# Exploring a minibinder interface on an Hsp20/alpha crystallin family protein

The binder covers a stretch of strands and neighbouring loops on a bacterial Hsp20/alpha crystallin family protein, a surface where arginines and glutamates lie beside hydrophobic side chains. The binder itself is a helical protein of 66 residues.

Target sequence: MDGPATTDYRDGVKLRIRGDSLRLRLTRGEVQQLRTTGRVSASTQFGARTLEYVLCSADVDAAQARFEGDCIEVTLPRSLANTWADTEQVGIEAEQGVLRLLIEKDFQCLAPRAGEEDSDTFPHPDADSGASC

Starting binder: GKTLTYEEIAALTIPELRKLLLAMSENGVTDYYSEKYIRKMKKMTLAMSIYDGNIPGIEEFLKVLQ

Here is the predicted structure of the unmutated complex.
Amino acid sequence: MDGPATTDYRDGVKLRIRGDSLRLRLTRGEVQQLRTTGRVSASTQFGARTLEYVLCSADVDAAQARFEGDCIEVTLPRSLANTWADTEQVGIEAEQGVLRLLIEKDFQCLAPRAGEEDSDTFPHPDADSGASC
Amino acid sequence: GKTLTYEEIAALTIPELRKLLLAMSENGVTDYYSEKYIRKMKKMTLAMSIYDGNIPGIEEFLKVLQ
Repeated sequence: MDGPATTDYRDGVKLRIRGDSLRLRLTRGEVQQLRTTGRVSASTQFGARTLEYVLCSADVDAAQARFEGDCIEVTLPRSLANTWADTEQVGIEAEQGVLRLLIEKDFQCLAPRAGEEDSDTFPHPDADSGASC
Repeated sequence: GKTLTYEEIAALTIPELRKLLLAMSENGVTDYYSEKYIRKMKKMTLAMSIYDGNIPGIEEFLKVLQ
């Protein structure tokens, strides 16, 4: 069907889980996809089963996550997602019982050489550090 | 070295969390976060970001709070 898009290293949303903390990080293109379509997802194949993880916006009162079947679905209130996408706000924090939920923008690591960078990342907030992602 | 529980990290004050995260970030134990970015983080984001770097020896970074 469609050939793979080869413009960058886009595998979809980055997911981190540590204990009862769940973090999603989105590149600029992923944030824009959420803004325009209301949904962005990624998957990881575990043999015969595939884990899907999804960030979507909807008419809900608060950010929430659920894990059903092979899918982690994080849902943001539409207005919150739109404000986050349209401003310099870096992240959205929420709690759901013991679960700590954080949705953030993924900032580009400094490239090994100045001026080389992933075109789909957010502008680096500070260029004077040597730290990597 | 020892790790810290999330509760031990979250018990710190916001100024302490900022100092700790900055030190960890500068030493590559967490993702990179600039001081300007850290100043805009709310408490839960600070605590979760420190917890991401929760490796044995993390208590040595507590020295920056002295």

Every structure and binding effect here is computed rather than measured, so treat each as a plausible estimate. Each variant is made from, and compared with, the incumbent, meaning the best design so far.

## K42S and M44Y

The binder's loop residue K42 touches target E93, while M44, on helix 4, rests against target E93, A94, E95 and R100. What happens with serine and tyrosine in their places?

The modelled interaction gets weaker, and the starting design stays. No reliable pose emerges, so contacts cannot explain the loss.

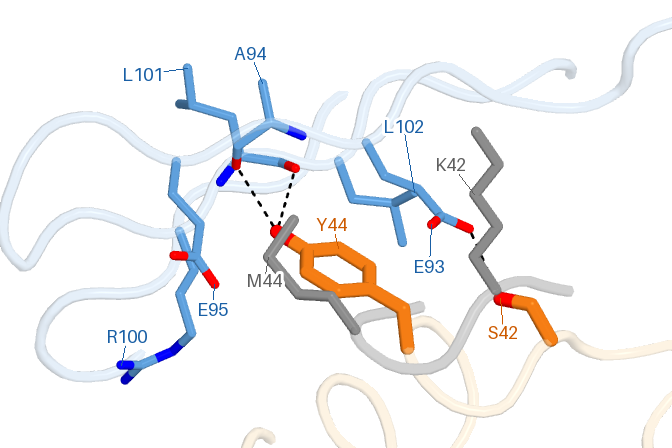
M44Y and K42S near target E93, E95 and R100, with old side chains gray, new ones orange and target residues blue. Only one of the repeated predictions is pictured each time, with dashes for its possible hydrogen bonds; the text goes by what most predictions agree on, which may be fewer bonds.

## Y6E and M44R

Binder Y6, on helix 1, shares target R100 with M44. Would glutamate at 6 and arginine at 44 suit this charged neighbourhood?

This variant is predicted to bind more weakly and cannot be placed with confidence. Having opposite charges nearby is apparently not enough.

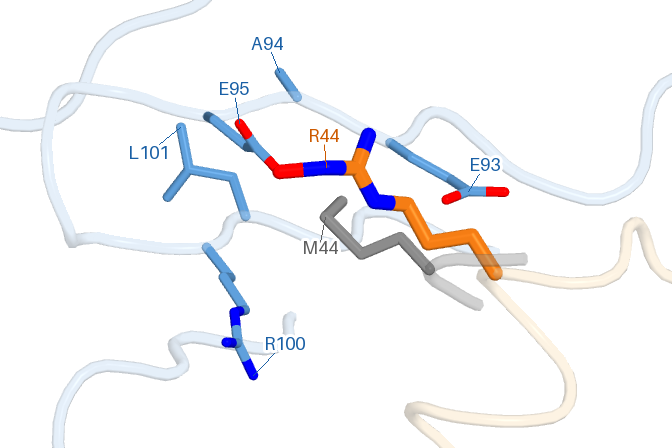
M44R beside target E93, E95 and R100.

## T45H

On helix 4, T45 hydrogen-bonds to target E93 and touches L102. How does the larger histidine fare?

The modelled interaction gets much stronger, and T45H is carried forward. H45 lies against target V90, E93 and L102 and hydrogen-bonds to E104. The pose shifts too: binder Y37 bonds to the target's K105 backbone, and binder K40 reaches E88 and V90. A ring with polar nitrogens probably suits this partly greasy, partly acidic patch.

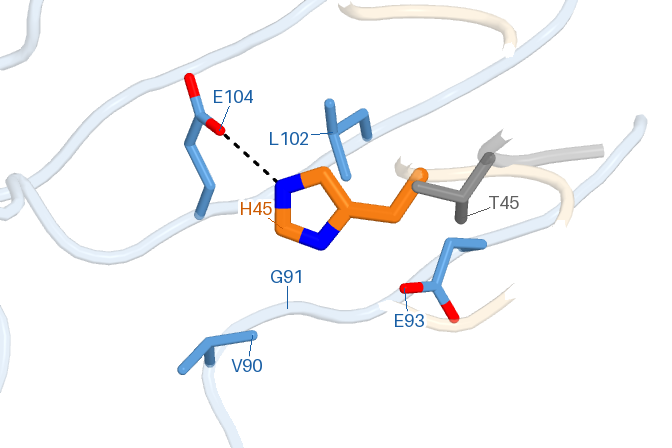
T45H among target V90, E93, L102 and E104.

## A10S and Y32P

In the incumbent, neither A10 on helix 1 nor Y32 in a loop holds a lasting contact with the target. Can serine and proline make a difference?

Predicted binding tightens, and both replacements are kept. S10 still makes no consistent contact, but P32 and its neighbours D31 and Y33 now meet target F107. Proline may shape the loop against that ring, although its effect is not isolated.

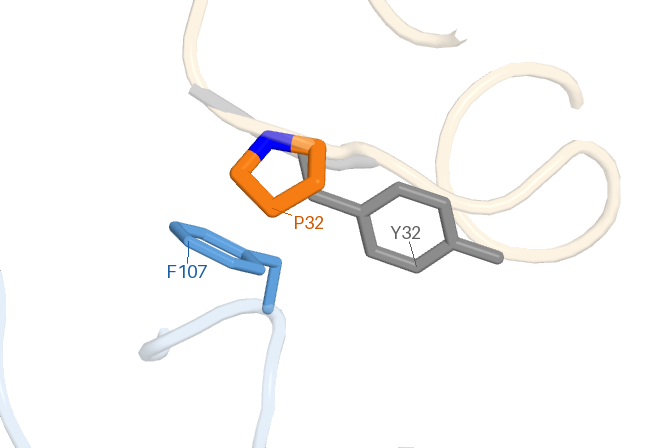
Y32P beside target F107, with the old binder overlaid on the new pose.

## S49T

S49, on helix 4, hydrogen-bonds to target R23. What does threonine's extra methyl group do?

It weakens the modelled interaction. T49 only grazes target R23 and L102, and binder D31 loses its salt bridge to R16. Branching may keep the hydroxyl from lining up.

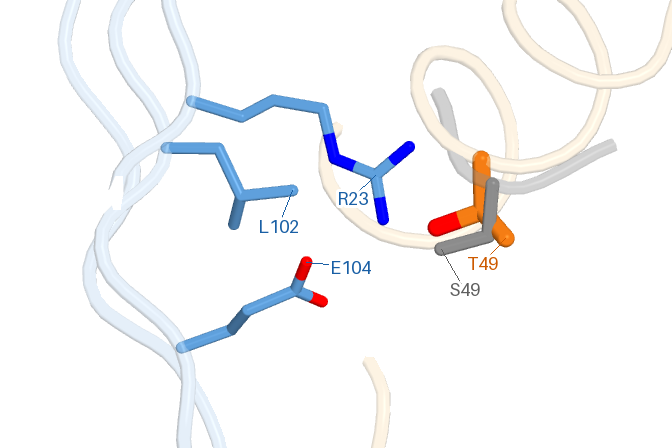
S49T near target R23, L102 and E104.

## Y6R and Y37T

Y6 touches target R100. Y37, on helix 3, covers target V90, F107 and L110 and bonds to the K105 backbone. What if they become arginine and threonine?

The variant is predicted to bind far more weakly. R6 finds backbone hydrogen bonds at target D20 and V98 but sits near the equally positive R100. T37 retains only F107, which binder residues 31 to 33 release. Repulsion and lost aromatic coverage could both contribute.

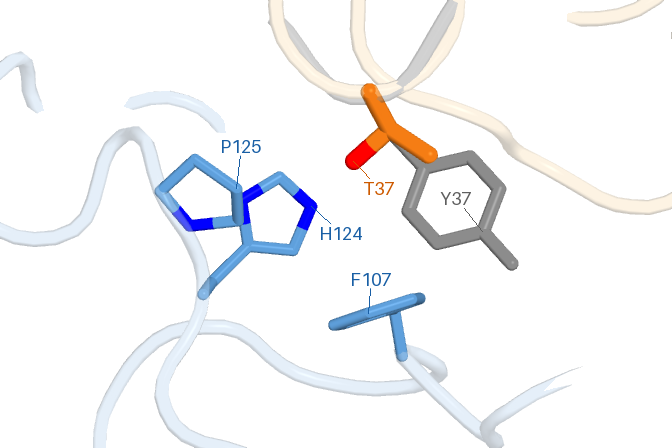
Y37T with target F107, H124 and P125, the old binder overlaid on the new pose.

## S34D and K40A

Loop residue S34 has no regular partner, whereas K40, on helix 3, forms a salt bridge with target E88 and touches V90. How do aspartate and alanine compare?

The modelled interaction gets weaker. D34 finds no partner either, and A40 keeps only V90, making the missing salt bridge a plausible cause.

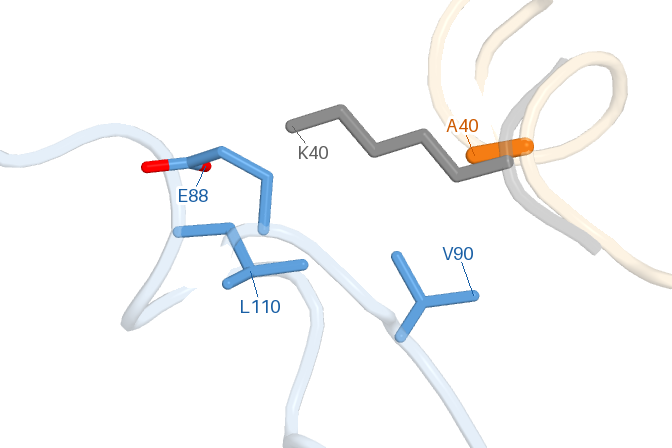
K40A near target E88, V90 and L110.

## M44K and H45Q

M44 lies along target E93 to E95 and R100, while H45 touches V90, E93 and L102 and bonds to E104. What do lysine and glutamine make of these acidic surroundings?

Predicted binding is much weaker. With no trustworthy pose, the loss cannot be traced to either replacement.

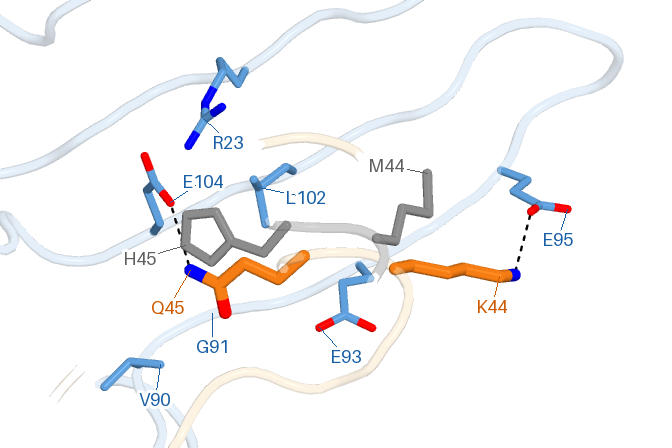
M44K and H45Q with target V90, E93, E95, L102 and E104.

## K40M and M44K

K40 pairs with target E88, and M44 spans E93 to E95 and R100. What if the lysine and methionine trade places?

The swap is predicted to bind more weakly. M40 touches E88 and V90 without a salt bridge, K44 holds only E93, and binder Y51 loses its backbone bond to target R18. Each original side chain seems better matched to its own site.

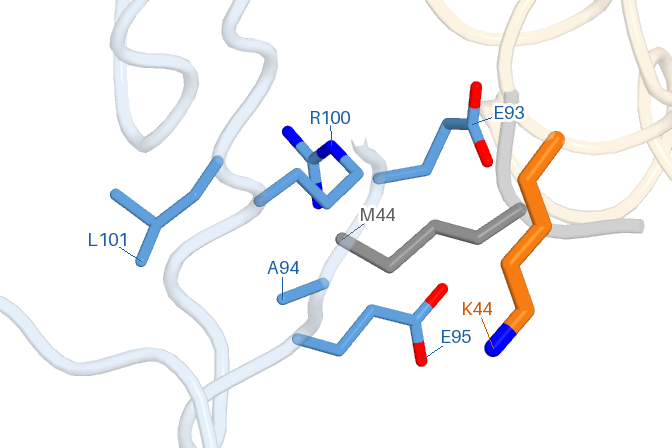
M44K beside target E93, E95 and R100.

## S49T and N54Q

S49 bonds to target R23, and loop residue N54 makes a backbone hydrogen bond with R18. How does threonine at 49 fare alongside glutamine at 54?

The modelled interaction weakens. Q54 preserves the backbone bond, while T49 again merely brushes R23 and L102, consistent with its effect alone.

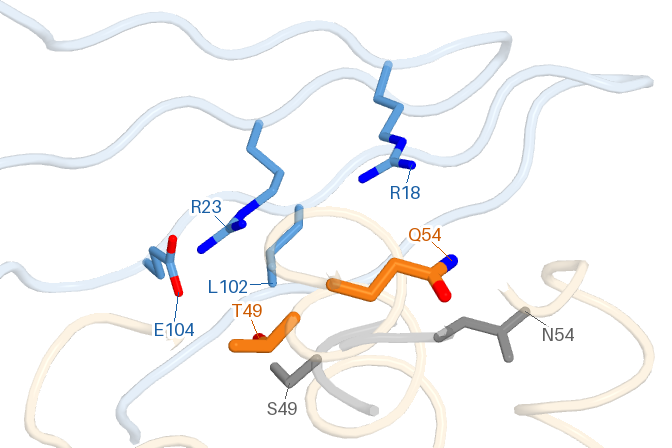
S49T and N54Q near target R18, R23 and L102.

## P32Y and H45F

P32 touches target F107, and H45 combines contact at V90, E93 and L102 with a bond to E104. What follows from restoring tyrosine at 32 and putting phenylalanine at 45?

Weaker binding is predicted. The binder loop leaves F107, and F45 touches G91 as well as histidine's partners but cannot hydrogen-bond to E104. Either loss may matter.

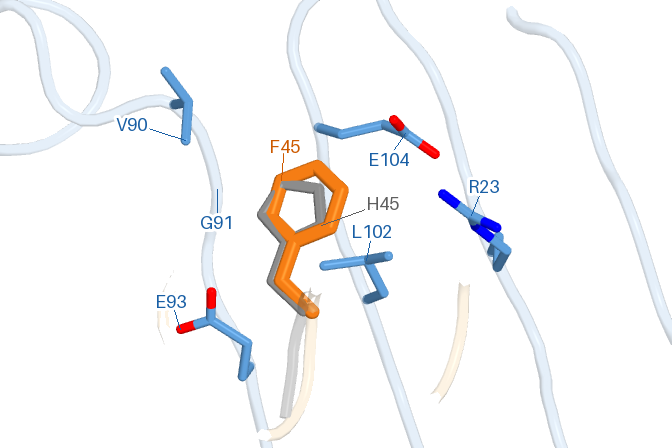
H45F among target V90, G91, E93, L102 and E104.

## D52L and G53A

On helix 4, D52 forms salt bridges with target R16 and R23 and a backbone bond with R18, which G53 just skims. What do leucine and alanine do among these arginines?

The modelled interaction gets stronger, and both join the incumbent. L52 lies against R16, R18 and R23 and makes a backbone bond with R16; A53 has no persistent contact. Binder D31 switches its salt bridge from R16 to R23, S49 loses its R23 bond, and Y33 bonds to target E104. Arginine's hydrocarbon stem may welcome leucine, and alanine may steady the helix.

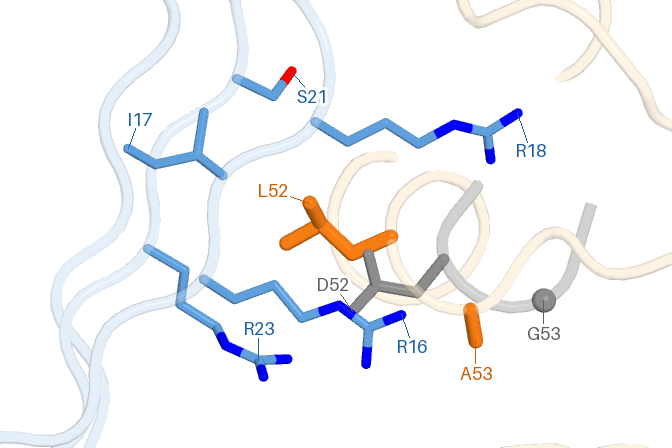
D52L and G53A beside target R16, R18 and R23.

## H45F

H45 still touches target V90, E93 and L102 and bonds to E104. How does phenylalanine do as the only replacement?

It is predicted to bind far more weakly. F45 covers the patch without the hydrogen bond, and binder P32 slips off target F107. This suggests that a ring here needs a polar group for E104.

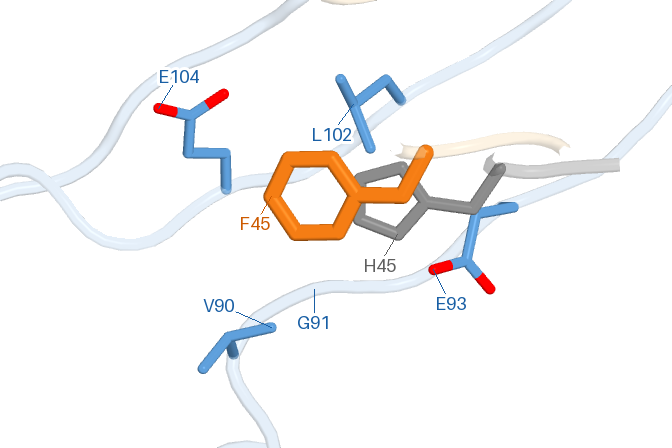
H45F with target V90, G91, E93, L102 and E104.

## D31R and S49Y

Loop residue D31 pairs with target R23 and R25 and touches F107, while S49 now only brushes L102 and E104. What do arginine and tyrosine bring?

The modelled interaction gets much weaker. R31 pairs with target D106 but approaches the positive K14 and R25, Y49 makes only glancing contacts, and binder Y33 loses its bonds to R25 and E104. Charge reversal probably hurts, though tyrosine's bulk may too.

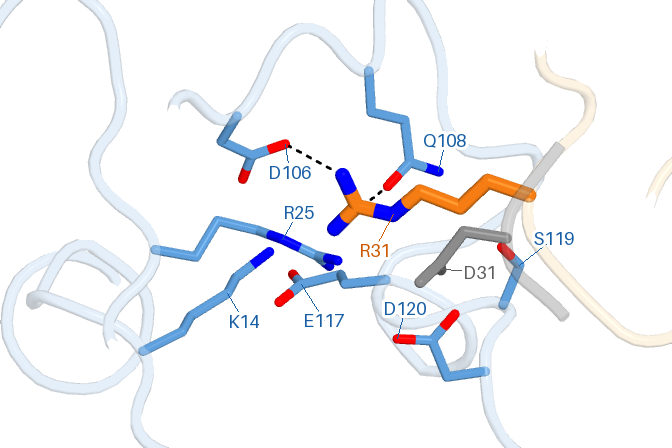
D31R near target K14, R25 and D106, with the old binder overlaid on the new pose.

## L52F and N54S

L52 rests against target R16, R18 and R23, and N54 touches and bonds to R18. How do phenylalanine and serine compare?

Predicted binding is essentially unchanged, so the incumbent stays. F52 also reaches target I17, S21 and L22 but lacks the R16 backbone bond, while S54 keeps the bond with R18. Gains and losses may cancel.

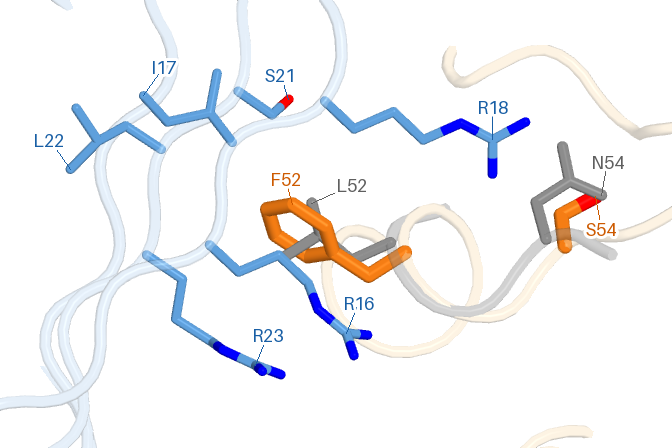
L52F and N54S with target R16, I17, R18, S21, L22 and R23.

## S49M and L52V

S49 lightly contacts target L102 and E104, and L52 spans R16, R18 and R23. What about a longer methionine at 49 and a shorter valine at 52?

This pair is predicted to bind much more weakly. M49 settles against L102 and E104, but V52 reaches only R16, and binder D31, P32 and Y33 each lose an interaction. Valine may be too short, or methionine may disturb the loop.

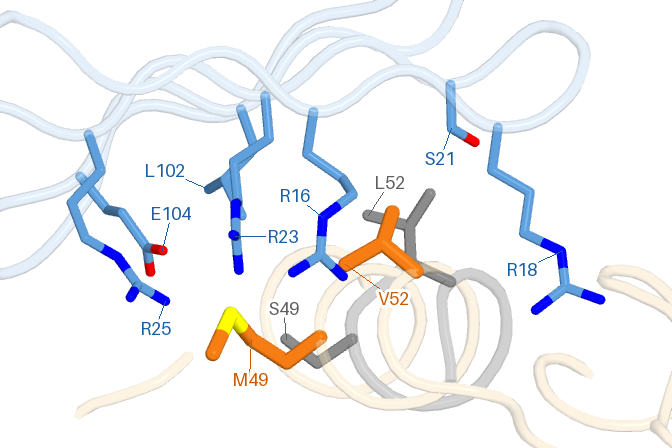
S49M and L52V near target R16, R18, R23, L102 and E104.

## The design with A10S, Y32P, T45H, D52L and G53A

The best design carries these replacements and is predicted to bind far more tightly than the start, with a confidently modelled interface.

Final binder: GKTLTYEEISALTIPELRKLLLAMSENGVTDPYSEKYIRKMKKMHLAMSIYLANIPGIEEFLKVLQ

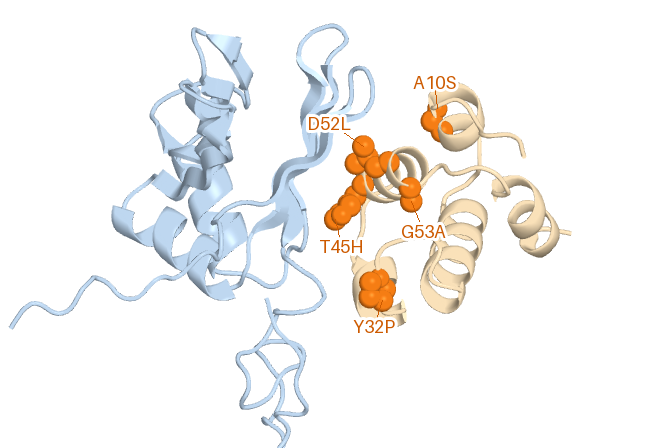
The final complex, with the target pale blue, the binder pale orange and side chains that differ from the start as orange spheres.

## What this target wants from a binder

The predictions most clearly favor histidine at binder position 45, covering target V90 and L102 while bonding to E104. They also favor a small serine at 49 over threonine.

The remaining evidence comes from paired replacements. It points to a sizeable hydrophobic residue at 52, leucine or perhaps phenylalanine, against the target's arginines. It supports an acidic D31 for target R23 and R25, P32 and aromatic Y37 around target F107, a positive K40 for target E88, and methionine at 44. Binder Y33, M48 and Y51 also line the interface but are untested.

The predictions discourage positive charge at 6 or 31, charged residues at 44, a purely hydrophobic ring at 45, bulk at 49, and shorter side chains at 37, 40 or 52.